The target is a hemerythrin-like domain-containing protein from an Acidobacteriota bacterium.

Target sequence: MPTGTTDRQLLERLAVAHDGLRRRIEWLAASPPPAAVLDIGAAVVFHGVLEEHWLHASDTLLEPATVTQLAIEHARLADDLDLLGSLYDSHPDSPDLGPLADALLTRLRAHITRDDRVFYQSIPRLRGTPVRRSCSTG

Starting minibinder: SEAQRERLARRVRRMLDAGPFPDPRDREALETILGLLEAAALDDENQDVAEVFLDRFEAHFAANQ

Modelled complex:
């Protein structure tokens, strides 16, 4: 039954994915096509969901204010992604697509930078917490 | 793959139907993942990560009483 191993496995996958997302975002031009922003935005939103769930299960690892700020950022990104995606699907030639994609990309860049600083640069300390196999009732 | 994606989406739908979720963040996470799966927005690697997450989620949920 996967418990502590699954937690570490998920954290490791999140750290690798984070580095990859950071590079992809750095590679993008200043005004990339809306479809490219949607693709990477979906990956970042997915990444954030798993991140928050992991952080919630580890309630002593980061300051509550930091966890709250990340959650606010993830919610805003998810809303922006939904808005851009809906517009792209219904009106793919809308002149609003570019500005919305640019705004989402700006938030993605700011978020990935903060996420790196406050969460992933802290991973050695997170790994050093007492990870006993009795975190579940078994 | 498309088969894995559809299997994962069905799994998440069943988990959402099974509720309740005392912590609303659990429901929100599953709903977001389902939306991404249904939109085919997750590549094969992220589908594998999603499967690991769901295994962990169900193990954690089953252990909490």

Every structure and binding outcome here is a computed prediction, not a laboratory measurement.

## Variant 1: Ile33Tyr

With the starting binder as our template, is binding gained or reduced by the mutation Ile33Tyr?

Result: Reduced, according to the prediction. Ile33, in the binder's second helix, packs against the target's hydrophobic Phe46, Val49 and Leu50. Tyrosine is bulkier and has a polar tip, so it may fit this patch poorly, though the variant yields no reliable pose to check.

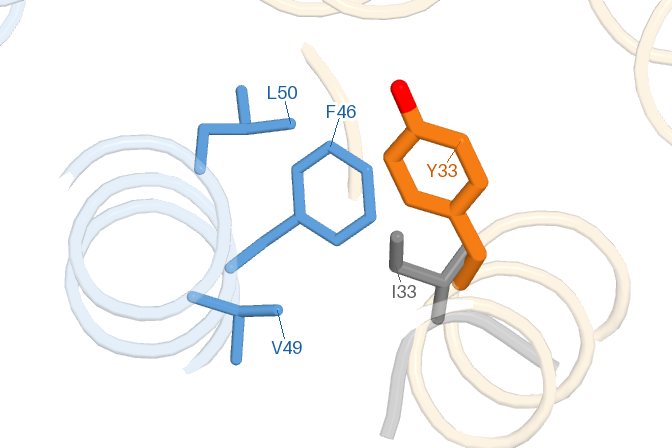
Ile33Tyr beside the target's Phe46, Val49 and Leu50, with the old side chain gray, the new one orange and target residues blue. Dashes in these pictures mark polar contacts in a single prediction; a bond that most other predictions lack is treated as absent in the text.

## Variant 2: Phe53Ile

Should we prioritize Phe53Ile when choosing which binders to make?

Result: No; predicted binding falls sharply. In the template, Phe53 reaches from the third helix to the target's Leu10, Leu50 and His53. The variant cannot be placed with confidence. Isoleucine is hydrophobic too, so the ring's size and flat shape probably matter.

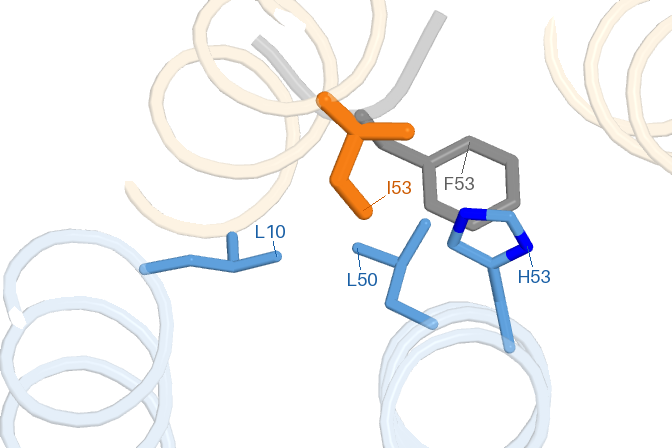
Phe53Ile with the target's Leu10, Leu50 and His53.

## Variant 3: Val52Gly

Would Val52Gly be a gain or a loss for binding?

Result: A large predicted loss. Val52 only grazes the target's Thr6, Gln9 and Arg13, which hardly explains so steep a drop, and the variant's pose is uncertain. Glycine favors a flexible backbone and may destabilize the binder's third helix.

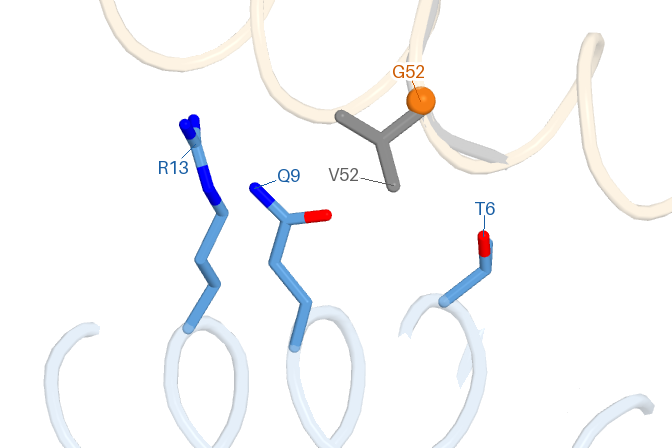
Val52Gly laid onto the template's pose, with the target's Thr6, Gln9 and Arg13.

## Variant 4: Arg25Thr

Can Arg25Thr be regarded as beneficial for engaging the target?

Result: No, it is predicted to be detrimental. Arg25, in the second helix, lies against the target's His56 and hydrogen-bonds to it. Threonine is probably too short to do the same, although no dependable pose emerges to show this.

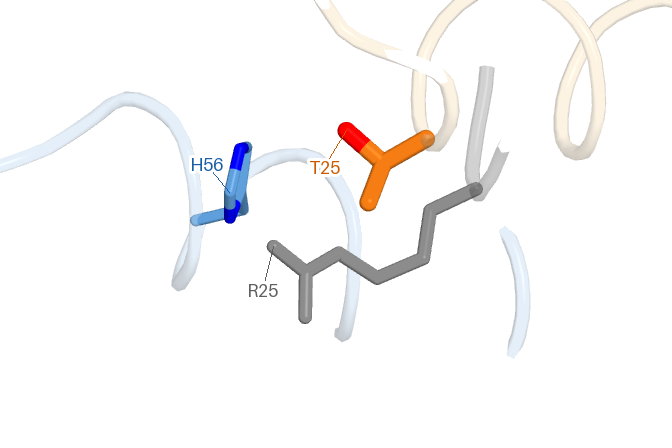
Arg25Thr with the target's His56.

## Variant 5: Leu42Ile

True or false: Leu42Ile strengthens binding.

Result: False; modelled binding gets weaker. From a binder loop, Leu42 rests on the target's Phe46. Isoleucine keeps that contact and adds the target's Ala42, so the contacts do not explain the loss. Branching closer to the backbone may suit this loop less well.

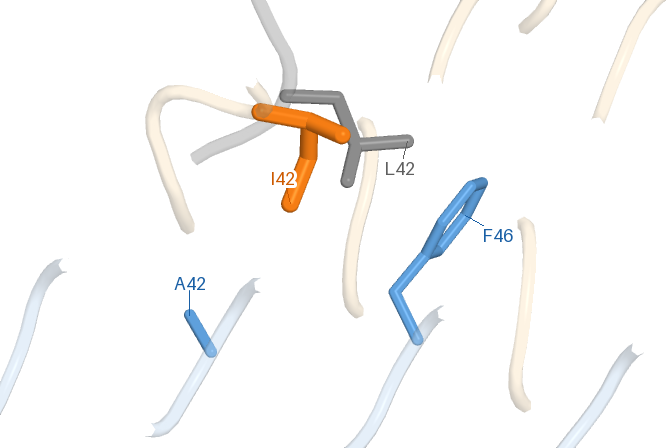
Leu42Ile with the target's Ala42 and Phe46.

## Variant 6: Ala29Tyr

Is binding gained or reduced with Ala29Tyr?

Result: Neither; the prediction is about the same. Ala29, in the second helix, just brushes the target's Val49, whereas tyrosine packs against its Val49, Glu52 and His53. Meanwhile, the binder's Ile33 leaves the target's Leu50, and its Arg56 stops packing on the target's Asp7. The gains and losses may cancel, and the template keeps alanine.

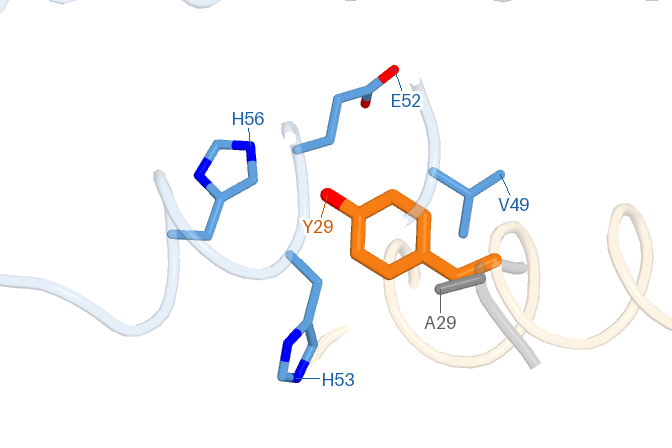
Ala29Tyr with the target's Val49, Glu52, His53 and His56.

## Variant 7: Asn46Tyr

Does Asn46Tyr deserve priority among the binders we might make?

Result: No; computed binding drops steeply. Asn46, in the third helix, sits against the target's Phe46, which the binder's Ile33, Leu36, Leu42, Val49 and Ala50 also surround. The variant has no trustworthy pose, but a large ring plausibly overcrowds this cluster.

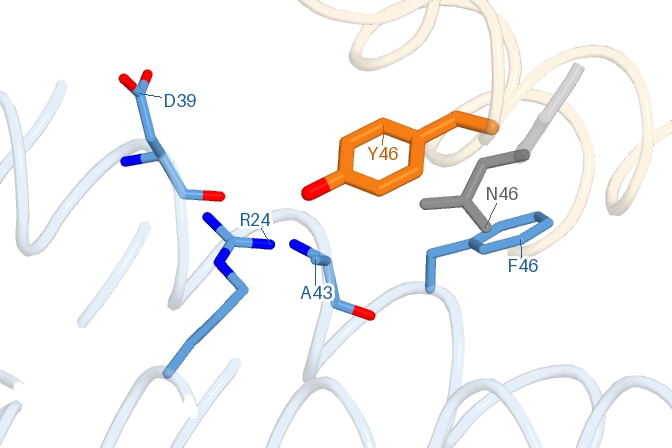
Asn46Tyr laid onto the template's pose, with the target's Arg24, Asp39, Ala43 and Phe46.

## Variant 8: Val49Ser

Would Val49Ser be a gain or a loss for binding?

Result: A predicted gain. The binder's Val49, in the third helix, packs on the target's Arg13 and Phe46. Serine keeps both contacts and adds a hydrogen bond to Arg13. That arginine also gains a bond to the backbone of the binder's Glu45 and packing from its Val52, while Ile33 loses the target's Leu50.

A small hydroxyl-bearing side chain seems to give the arginine both room and a polar partner. This variant becomes the template.

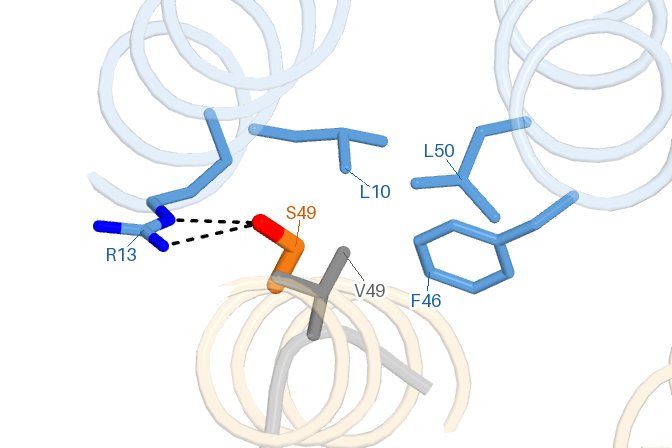
Val49Ser with the target's Leu10, Arg13, Phe46 and Leu50.

## Variant 9: Phe53Glu

Can Phe53Glu be considered beneficial for engaging the target?

Result: No, it is strongly detrimental in the model. Like phenylalanine, glutamate touches the target's Leu10, Leu50 and His53, and it adds a hydrogen bond to that histidine. Other contacts shift: the binder's Asp43 gains a salt bridge to the target's Arg24, but Glu45 and Ser49 lose their bonds to the target's Arg13.

Burying a charge among leucines is usually costly. Since isoleucine also fares badly, the site seems to favor the aromatic ring itself.

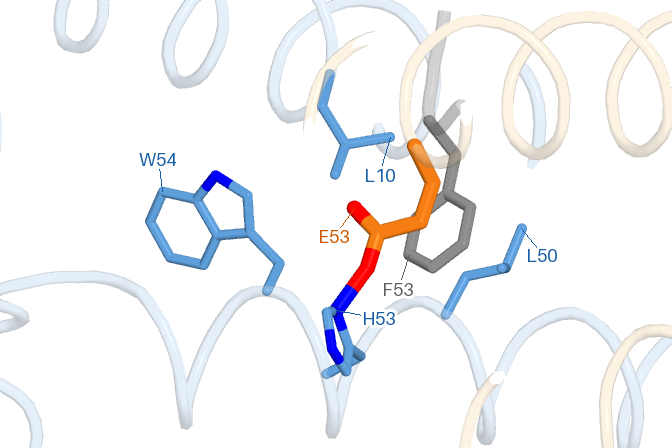
Phe53Glu with the target's Leu10, Leu50, His53 and Trp54.

## Variant 10: Ala59Glu

True or false: Ala59Glu strengthens binding.

Result: True, predicted binding improves. Ala59, late in the third helix, has no lasting contact with the target. The longer glutamate reaches the target's Thr6, packing against it and forming a hydrogen bond. Carboxylates are good acceptors, and this new bond likely explains the gain. The mutation joins Val49Ser in the template.

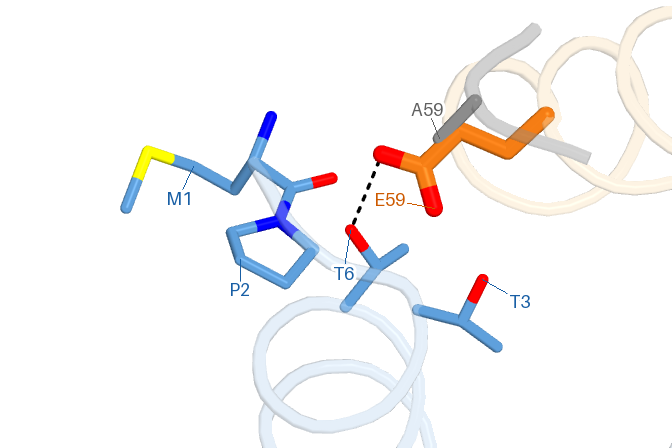
Ala59Glu with the target's Met1, Pro2, Thr3 and Thr6.

## Variant 11: Leu36Met

Is binding gained or reduced with Leu36Met?

Result: Reduced, the model predicts. In the current template, Leu36 of the second helix packs against the target's Ala42 and Phe46. Methionine keeps Phe46 but trades Ala42 for the target's Val45. Its flexible, unbranched chain may fill this space less snugly.

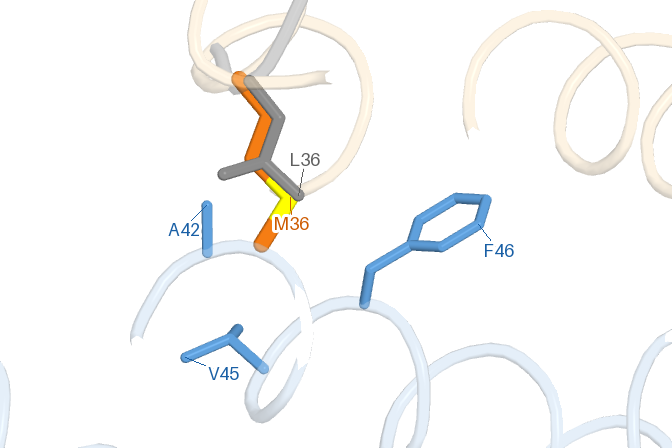
Leu36Met with the target's Ala42, Val45 and Phe46.

## Variant 12: His60Arg

Should we prioritize His60Arg when choosing what to make?

Result: No particular reason; predicted binding hardly moves. His60, toward the end of the third helix, skims the target's Asp7, while arginine skims its Ala57 instead. No salt bridge appears, so the added charge apparently goes unused. Histidine stays.

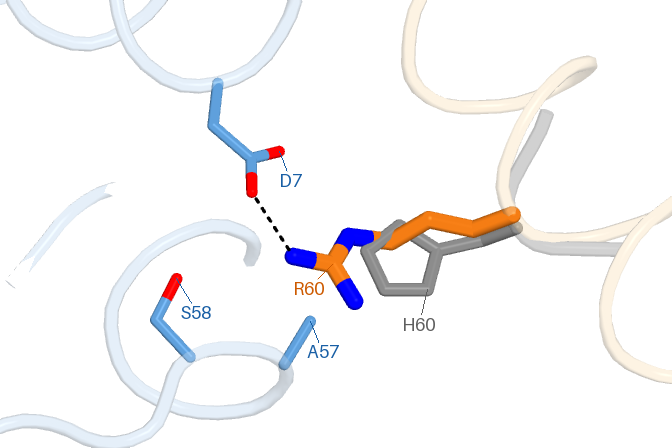
His60Arg with the target's Asp7, Ala57 and Ser58.

## Variant 13: Arg56Asn

Would Arg56Asn be a gain or a loss for binding?

Result: A gain, as modelled. Arg56, in the third helix, packs on the target's Thr6, Asp7, Leu10 and Trp54, with a salt bridge to Asp7 and a hydrogen bond to Ser58. Asparagine keeps the Leu10 packing and hydrogen-bonds to the target's Asp7 and His53. The binder's His60 settles on the target's Ala57, while Phe53 loses the target's Leu10.

An amide can both donate and accept hydrogen bonds, and a short one has less flexibility to lose on binding, which may outweigh the salt bridge. The template takes on this mutation.

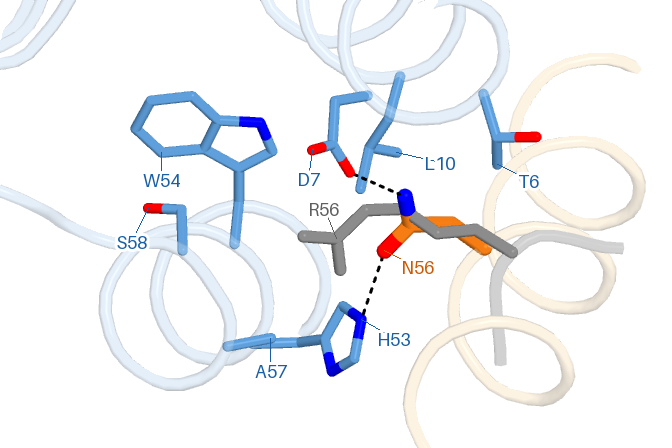
Arg56Asn with the target's Thr6, Asp7, Leu10, His53, Trp54, Ala57 and Ser58.

## Variant 14: Ser49Val

Can Ser49Val, a return to the starting residue, be regarded as beneficial?

Result: No, the prediction marks it as detrimental. Valine still touches the target's Phe46 but gives up serine's packing and hydrogen bond with Arg13. The binder's Ile33 and Phe53 regain the target's Leu50 and Leu10, respectively, but Leu36 loses the target's Ala42, and Asn56 loses its bond to the target's His53. The reversal supports the idea that a polar partner for Arg13 matters, and serine stays.

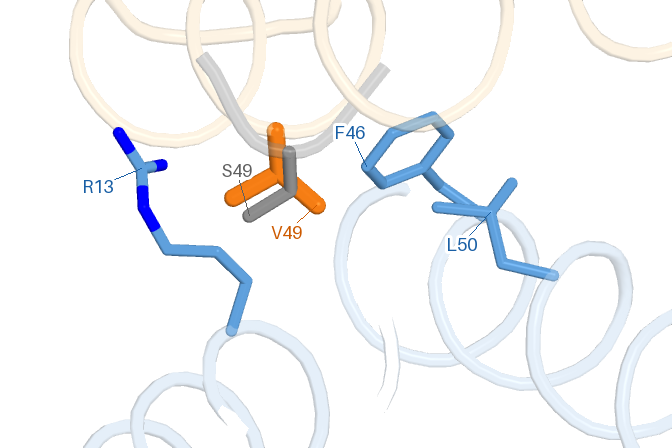
Ser49Val with the target's Arg13, Phe46 and Leu50.

## Variant 15: Ile33Ser

True or false: Ile33Ser strengthens binding.

Result: False; predicted binding gets much weaker. Isoleucine packs on the target's Phe46 and Val49, which serine scarcely reaches, and the binder's Ser49 also loses contact with Phe46. Taken with the tyrosine variant, this suggests that position 33 needs a medium-sized hydrophobic side chain.

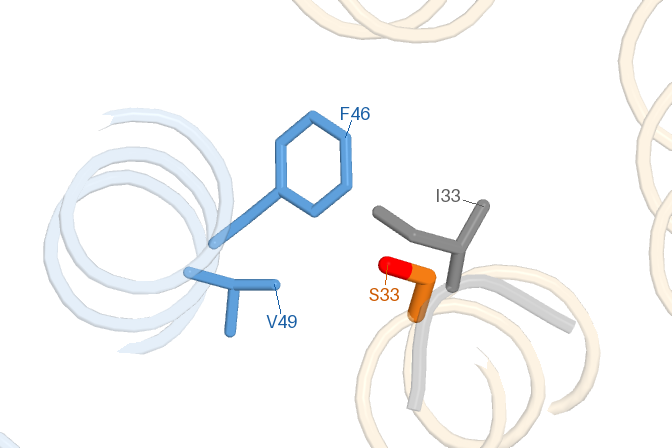
Ile33Ser with the target's Phe46 and Val49.

## Variant 16: Phe57Leu

Is binding gained or reduced with Phe57Leu?

Result: Neither; computed binding is essentially unchanged. Both side chains pack on the target's His53 from the third helix, although with leucine the binder's His60 loses the target's Ala57. A ring seems optional here. The template keeps phenylalanine.

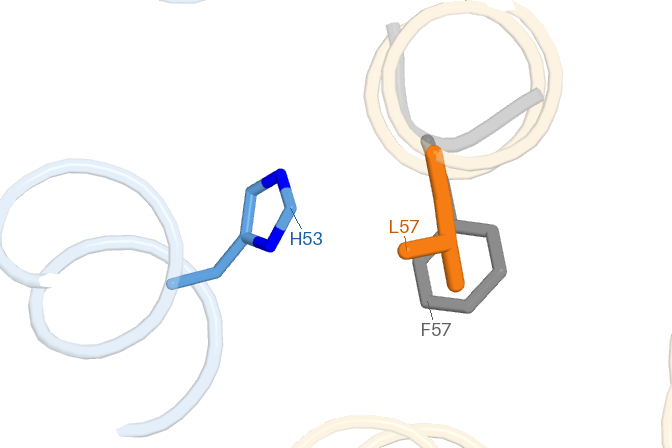
Phe57Leu with the target's His53.

## Variant 17: Asp55Ile

Should Asp55Ile move up our list of binders to make?

Result: No particular reason; expected binding stays about level. Aspartate and isoleucine alike only graze the target's Thr6 from the third helix, probably too lightly for their different chemistry to matter. Aspartate stays.

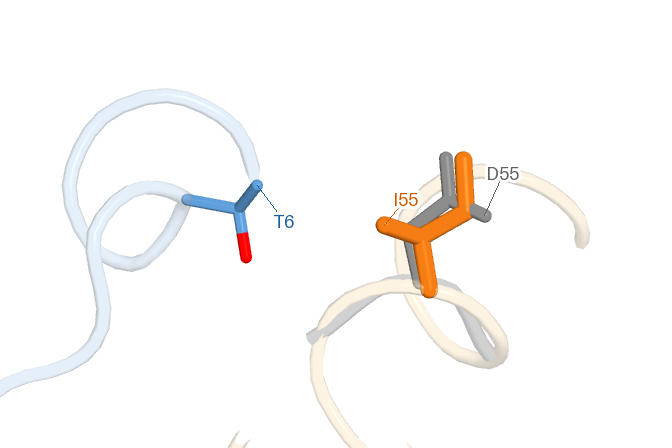
Asp55Ile with the target's Thr6.

## The overall best design

The best design carries Val49Ser, Arg56Asn and Ala59Glu. It is predicted to bind far better than the starting binder, with a confidently modelled interface.

Final sequence: SEAQRERLARRVRRMLDAGPFPDPRDREALETILGLLEAAALDDENQDSAEVFLDNFEEHFAANQ

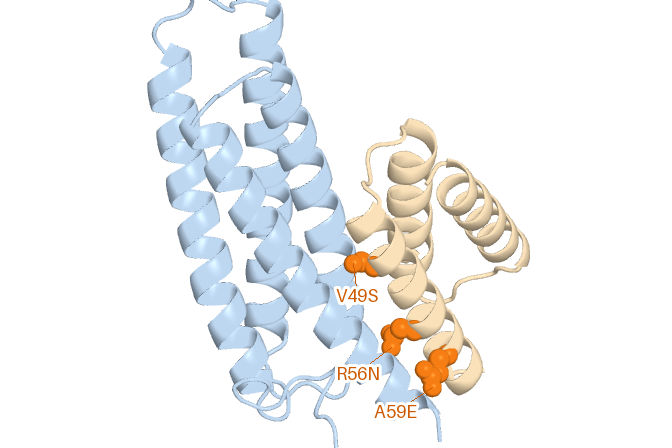
The final complex, with the target pale blue, the binder pale orange and side chains that differ from the start as orange spheres.

## What this target wants

The predictions favor close hydrophobic packing over the target's Phe46, Val49 and Leu50. On the binder, that means isoleucine at 33, leucines at 36 and 42, and phenylalanine at 53, with compact Asn46 alongside. Even the conservative swaps at 36 and 42 weaken predicted binding.

Around this patch, they favor polar side chains of the right reach: the binder's Ser49 for the target's Arg13, Asn56 for its Asp7 and His53, Glu59 for its Thr6, and Arg25 for its His56. Binder positions 29, 55, 57 and 60 tolerate the substitutions tried, without benefit.

The predictions argue against tyrosine at binder positions 33 and 46, serine at 33, glycine in place of the helical Val52, and isoleucine or glutamate in place of the ring at 53.